Designing a minibinder against Nodulation protein A

Target, Nodulation protein A: MNIAVSRSAEEPSARTQVQWSLRWENELQLADHAELADFFRNSYGPTGAFNAQPFEGNRSWAGARPELRAIGYDARGVRAHIGLLRRFIKIDGVDLLVAELGLYAVRPDLEGLGISHSMRVMYPALQQLGVPFGFGTVRPALERHLTRLVGRQGLATLMSGVRVRSTQPDVYPNLSPIRIEDVLVVVFPLERPIGEWPAGTIIDRNGPEL

Starting binder, 91 residues: SDDGLEMTDDDREAARRSVRVIAENGEDLDEALDMLLFFLAMRLFGKGVSEDALERKLDFAVEFSEENPDELDFDDPEAMVEIIEKFMAVR

Here is the predicted structure of the unmutated complex.
Amino acid sequence: MNIAVSRSAEEPSARTQVQWSLRWENELQLADHAELADFFRNSYGPTGAFNAQPFEGNRSWAGARPELRAIGYDARGVRAHIGLLRRFIKIDGVDLLVAELGLYAVRPDLEGLGISHSMRVMYPALQQLGVPFGFGTVRPALERHLTRLVGRQGLATLMSGVRVRSTQPDVYPNLSPIRIEDVLVVVFPLERPIGEWPAGTIIDRNGPEL
Amino acid sequence: SDDGLEMTDDDREAARRSVRVIAENGEDLDEALDMLLFFLAMRLFGKGVSEDALERKLDFAVEFSEENPDELDFDDPEAMVEIIEKFMAVR
Repeated sequence: MNIAVSRSAEEPSARTQVQWSLRWENELQLADHAELADFFRNSYGPTGAFNAQPFEGNRSWAGARPELRAIGYDARGVRAHIGLLRRFIKIDGVDLLVAELGLYAVRPDLEGLGISHSMRVMYPALQQLGVPFGFGTVRPALERHLTRLVGRQGLATLMSGVRVRSTQPDVYPNLSPIRIEDVLVVVFPLERPIGEWPAGTIIDRNGPEL
Repeated sequence: SDDGLEMTDDDREAARRSVRVIAENGEDLDEALDMLLFFLAMRLFGKGVSEDALERKLDFAVEFSEENPDELDFDDPEAMVEIIEKFMAVR
């Protein structure tokens, strides 16, 4: 039975033709930031709260600025994006080095690519960073979906019952400077096994969300 | 009700477009389903549904898809749009 939507694994999917590039932030020029800012203003991000205000001018980030970006291109320019930032978060009084993933976006004509397509490029980069863990936060409502995905791939552990404290970017006037949210935490054990993840259920991001 | 959603023309067009993207890029049914569920989640999130409503619709979509894999034909966008409509309508 052919339930698969593409041809066999031996045939590449050339029809979408998104070509991924890993770009370190210090490699981006002003023109790259202008292009990314325009992309974000016109993109359909994972939060639905994604709006044009943070990305006015050449601002290619909303909260925390990524250090590494996976940028998907085609002949029309930037089509998709996911970012990564190594940072120290605090769990139960412990400062822990993680690589945080976020700032996912995709153009509306490529809705359906999902975050997994961008992770094909970003996950190997995570493995090469030499950090103890990868870290992401998603809405708790995604738990059953992500449990399915994680169980199939075995690359991450989901942690429920966690709250994350973040600062709010200045570009959102009228919001409280501190936000505490219930989240589903996605932990990628990299240089350390999952058993070394601290037990606390409150995480301080020590800054804004990516 | 405020829990059941009707697809707009915009939603239907986005769903057709997304099914085609999934058909072109999914390596197997499991990946195609993950891509579909992520599309559904992002679409519902953009509509501002409550966390509970989002969870109910996504949980139904996972369960339906696992129990009825033969009904998922990503080479037939119109059939898939009808299935997506069921997911959005869940109360």

The site has two main parts. A target loop around Pro108 to Gly114 offers exposed backbone, two leucines and the acidic Asp109 and Glu111. A helical stretch presents Ala141, His145 and Leu149 among Arg144, Arg148 and Arg152, with Arg139 just before it. The binder meets these surfaces with three helices.

All structures and binding outcomes here come from computation, not experiment. Each round applies one or two swaps to the best design so far, called the reference, and is judged against it.

1. p.Arg17Lys + p.Val21Glu gives a large predicted loss. In helix 1, Lys17 forms salt bridges with the target's Asp109 and Glu111 but lacks the arginine's hydrogen bond to the Pro108 backbone. Position 21 leaves target Leu110 and Leu113, and its new carboxylate pairs with Arg79 while sitting near the like-charged Glu111. The binder shifts. Lost hydrophobic packing is a plausible cause, though the swaps cannot be separated.

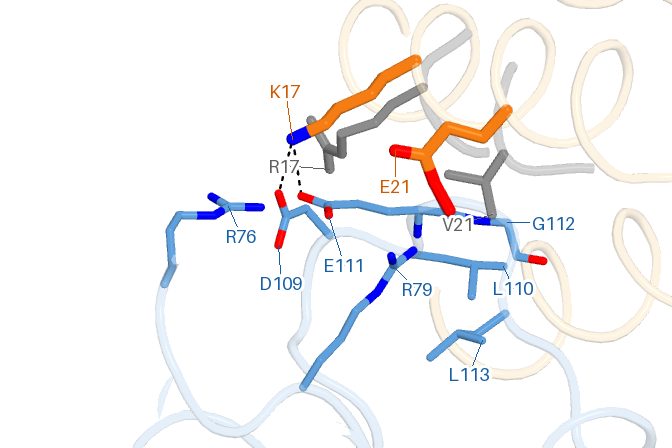
p.Arg17Lys + p.Val21Glu near target Asp109, Leu110, Glu111 and Leu113, with old side chains gray, new ones orange and target residues blue. The close-ups each come from a single predicted structure, whose polar contacts are dashed; only those that persist from model to model count as bonds in the text.

2. p.Val62Ser + p.Asp75Met ranks worse. Val62 in helix 3 rests against target Arg144 and His145, whereas serine hydrogen-bonds to Arg148 in an altered pose. Loop position 75 has no lasting target contact in either form, so the missing valine is the likelier cause.

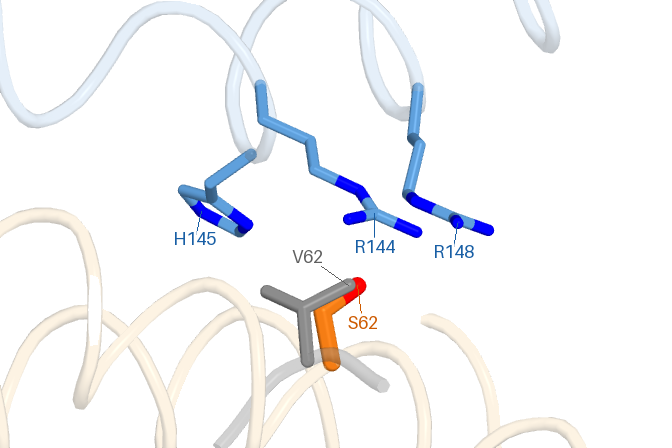
p.Val62Ser beside target Arg144, His145 and Arg148.

3. p.Glu55Lys is expected to enhance affinity and becomes the reference. Both side chains lie against target Ala141 from helix 3, so direct contacts do not explain the gain. A positive charge might better offset the binder's many acidic residues.

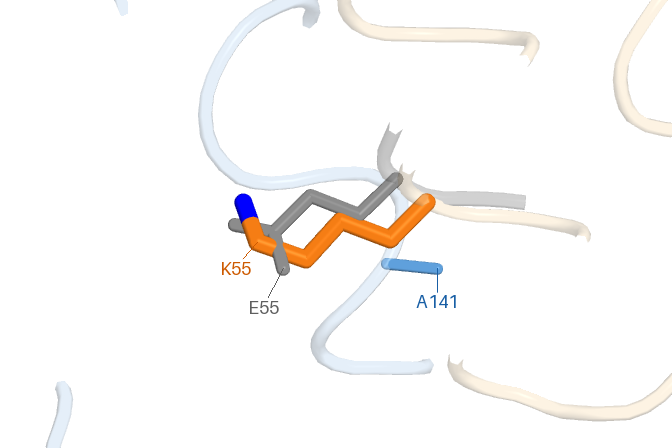
p.Glu55Lys next to target Ala141.

4. p.Asp30Arg + p.Asp73Trp comes out behind in the prediction. Asp30 in helix 2 forms a salt bridge with target Arg148; arginine gives this up and brings a positive charge close to Arg152. Trp73, in a loop, touches target Asn2. Repulsion at position 30 may be responsible, but neither swap is tested alone.

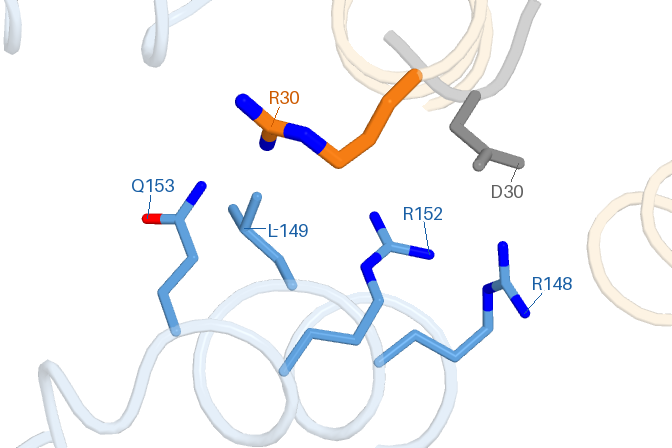
p.Asp30Arg with target Arg148 and Arg152.

5. p.Ala23Trp leaves the prediction about level and is not kept. Ala23 in helix 1 only grazes target Ile3, and tryptophan finds no consistent partner, suggesting a peripheral position.

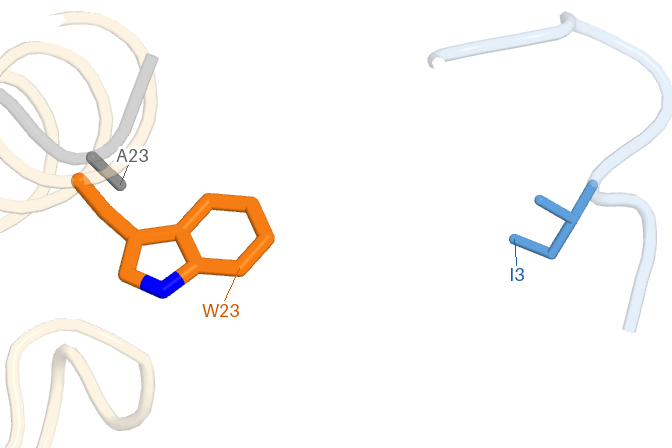
p.Ala23Trp near target Ile3.

6. p.Asp30Glu + p.Phe38Asp ranks about the same, so the reference stands. Glu30 preserves the salt bridge to target Arg148. Further along helix 2, Phe38 packs against target Tyr104, Gly114 and Ile115, while aspartate retains Gly114 and hydrogen-bonds to His145 and the Ile115 backbone. These polar bonds may compensate for the missing ring.

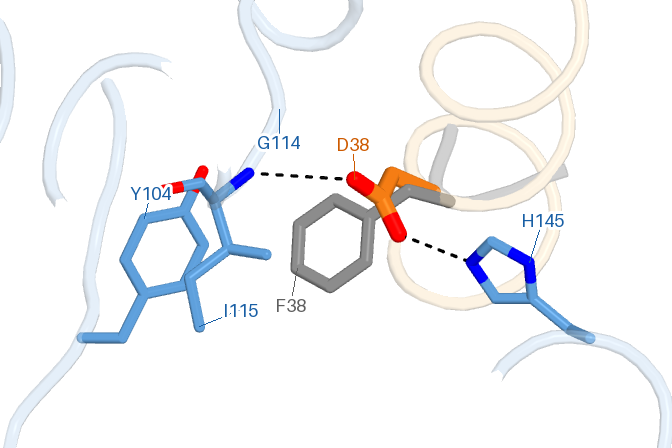
p.Phe38Asp among target Tyr104, Gly114, Ile115 and His145.

7. p.Asp34Asn is predicted to impair binding. Asp34 in helix 2 forms salt bridges with target Arg148 and Arg152. Asparagine hydrogen-bonds to Arg148 and touches His145 and Leu149, and the binder moves. Since the two side chains are nearly the same size, charge is probably what matters.

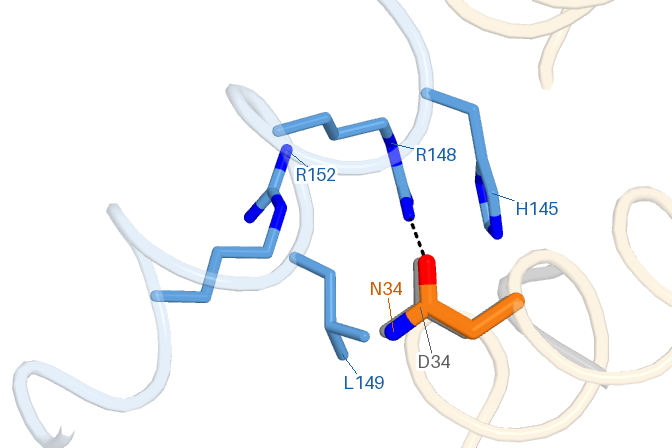
p.Asp34Asn facing target His145, Arg148, Leu149 and Arg152.

8. p.Glu24Asp makes little predicted difference and is set aside. This helix 1 residue trades contact with target Arg15 for contact with Thr16 and hydrogen bonds to Ser13 and Arg7. Elsewhere, the binder's Asp30 and Asp34 lose their salt bridges to target Arg148, so gains and losses may cancel.

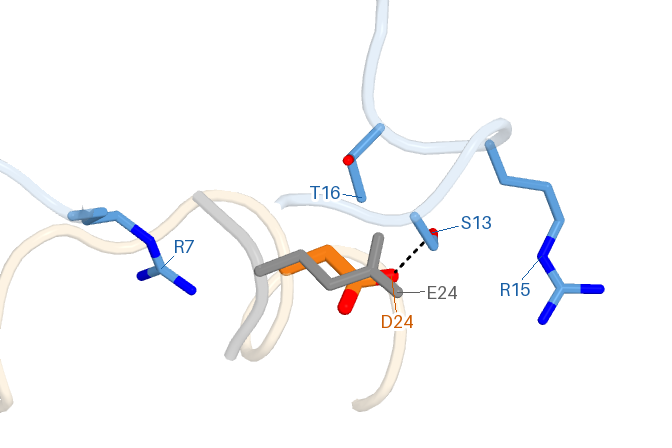
p.Glu24Asp with target Arg7, Ser13, Arg15 and Thr16.

9. p.Phe38Asp + p.Met42Lys yields a slight predicted gain, and both swaps enter the reference. Asp38 again replaces aromatic packing with hydrogen bonds to target Ile115 and His145. Also in helix 2, Met42 skims target Tyr44, Gly45 and Gly48, while lysine just reaches Val106. These contacts do not settle which swap helps.

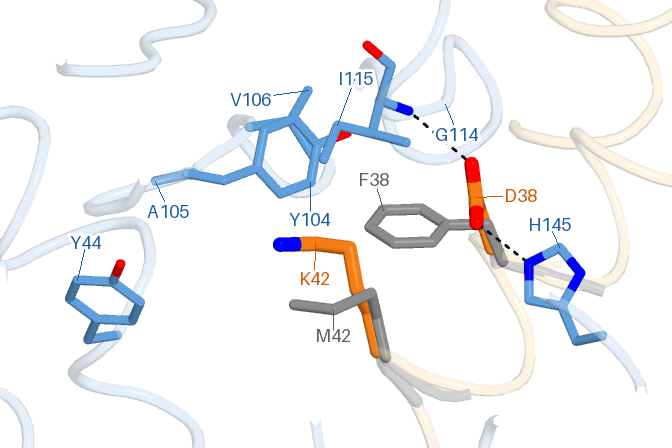
p.Phe38Asp + p.Met42Lys near target Tyr44, Val106, Ile115 and His145.

10. p.Glu24Ser + p.Asp34Met ranks far worse. Position 24 only brushes target Arg15 before and after. Met34 lies against target His145 and Leu149 but cannot pair with Arg148 or Arg152. Together with round 7, this suggests that packing is no substitute for the charge at position 34.

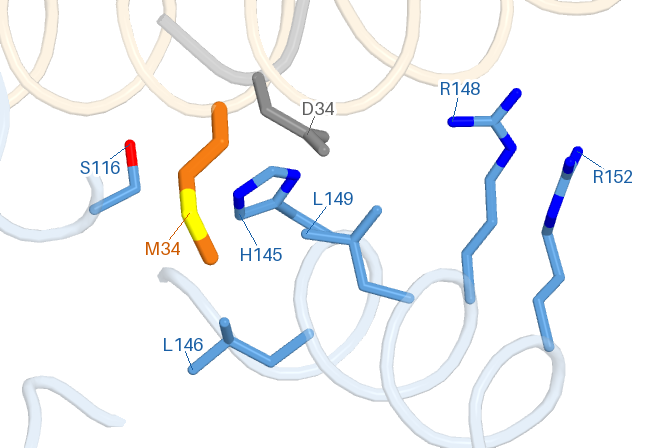
p.Asp34Met among target His145, Arg148, Leu149 and Arg152.

11. p.Met35Leu is roughly neutral in the prediction and is not carried forward. From helix 2, leucine still covers target Gly112 and Leu113. It misses the methionine's contact with His117, which appears dispensable.

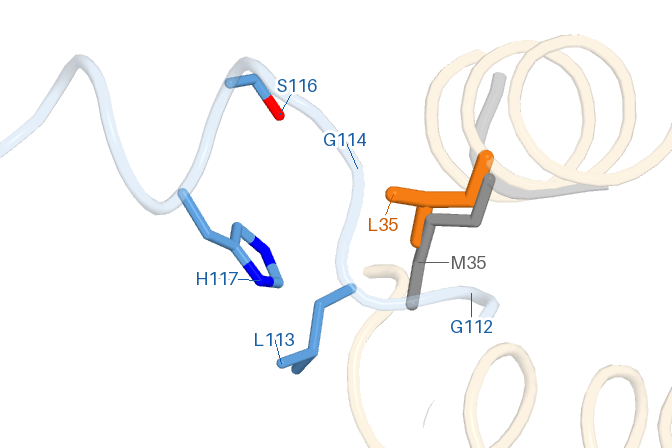
p.Met35Leu beside target Gly112, Leu113 and His117.

12. p.Glu51Met + p.Glu66Tyr is expected to reduce affinity sharply. These helix 3 glutamates form salt bridges with target Arg139 and Arg144, respectively. Met51 hardly reaches target Ala141, and Tyr66 leans on Arg148. Removing the charge pairs probably explains the loss, although each swap's share is unknown.

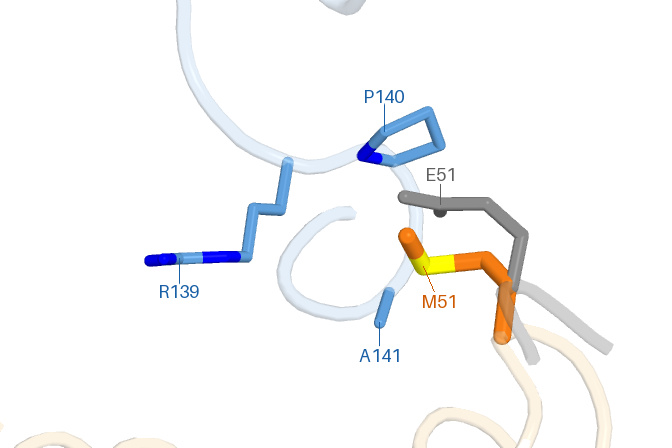
p.Glu51Met with target Arg139, Pro140 and Ala141.

13. p.Asp30Glu ranks level with the reference, which stays in place. Glutamate loses a backbone hydrogen bond to target Arg148 but keeps the salt bridge and the contact with Arg152. Either length of acid seems acceptable here.

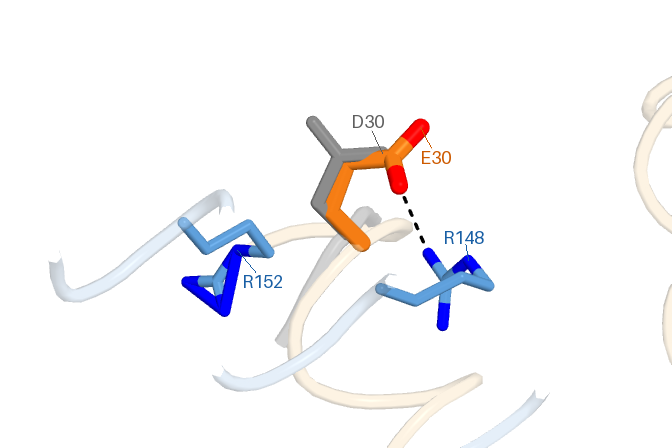
p.Asp30Glu next to target Arg148 and Arg152.

14. p.Lys55Tyr + p.Asp59Arg brings a predicted loss. In helix 3, Tyr55 touches target Arg139 as well as Ala141, while position 59 moves from target Arg144 to Ala141. The binder repositions and its helix 1 contacts rearrange. Replacing an acid with arginine may be unfavorable beside this basic surface, but the tyrosine could also contribute.

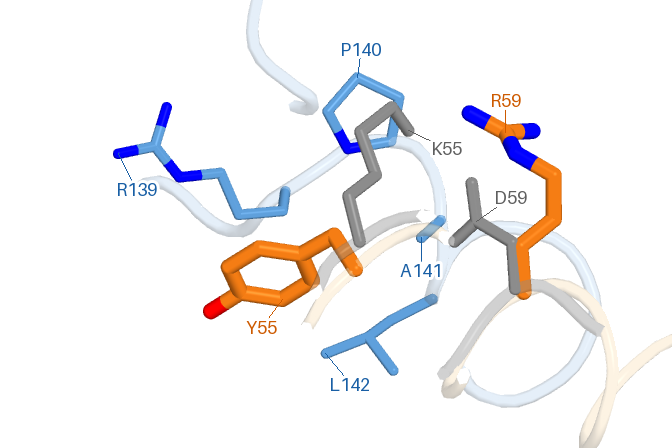
p.Lys55Tyr + p.Asp59Arg near target Arg139 and Ala141, with the old binder laid onto the new pose.

15. p.Asp38Ser comes out behind in the prediction. Serine lacks the aspartate's hydrogen bonds to target Ile115 and His145 and makes only glancing contact with them and Gly114. It may be too small either to bond like aspartate or to fill space like phenylalanine.

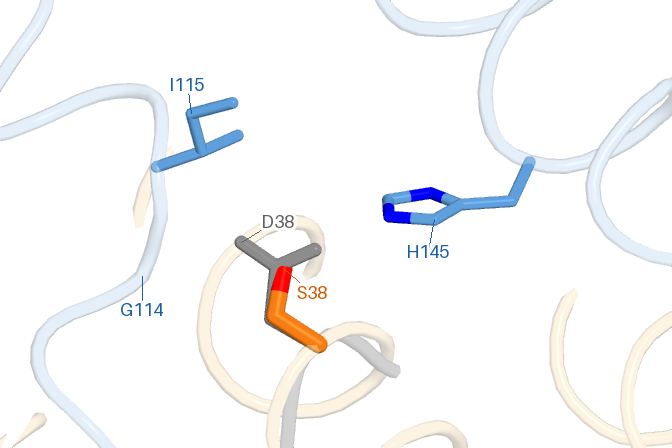
p.Asp38Ser facing target Gly114, Ile115 and His145.

16. p.Leu33Ile is predicted to improve binding and becomes the reference. Both isomers sit against target Arg148 from helix 2, but the binder's Glu66 now gains a salt bridge to that arginine. Isoleucine's different branching may help position Arg148, though its own contacts do not establish this.

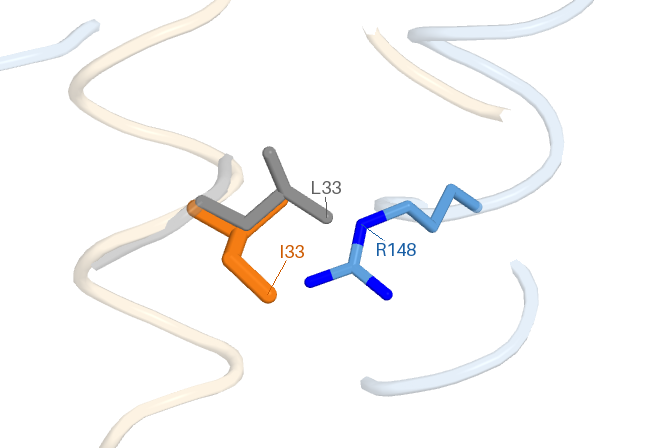
p.Leu33Ile against target Arg148.

The best design overall carries p.Leu33Ile + p.Phe38Asp + p.Met42Lys + p.Glu55Lys. It ranks far better than the start, and its interface is modelled with confidence.

Final binder: SDDGLEMTDDDREAARRSVRVIAENGEDLDEAIDMLLDFLAKRLFGKGVSEDALKRKLDFAVEFSEENPDELDFDDPEAMVEIIEKFMAVR

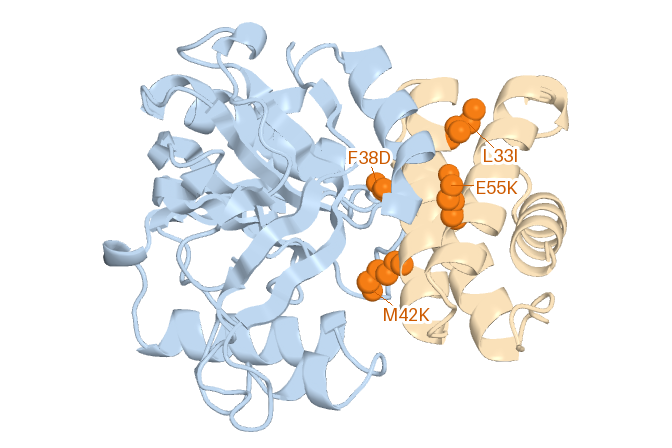
The final complex, with the target pale blue, the binder pale orange and side chains that differ from the start as orange spheres.

The predictions favor a binder that meets this target's arginines with acids. The clearest case is the binder's Asp34, between target Arg148 and Arg152. Binder position 30 accepts aspartate or glutamate, while Glu51 and Glu66, tested only together, pair with target Arg139 and Arg144. Beside target Arg148, isoleucine is preferred to leucine at binder position 33. Acids are not favored everywhere, since lysine outranks glutamate at position 55.

Along the target loop, the models favor hydrophobic cover from the binder's Val21 and from methionine or leucine at 35. Position 38 suits a hydrogen-bonding aspartate or a space-filling phenylalanine, and in the final model the binder's Lys42 and Arg43 pair with target Glu111. The predictions argue against neutralizing position 34 or shrinking 38 to serine. On the weaker evidence of paired swaps, they also discourage an acid at 21, arginine at 30 or 59, serine in place of Val62, and removing the glutamates at 51 and 66.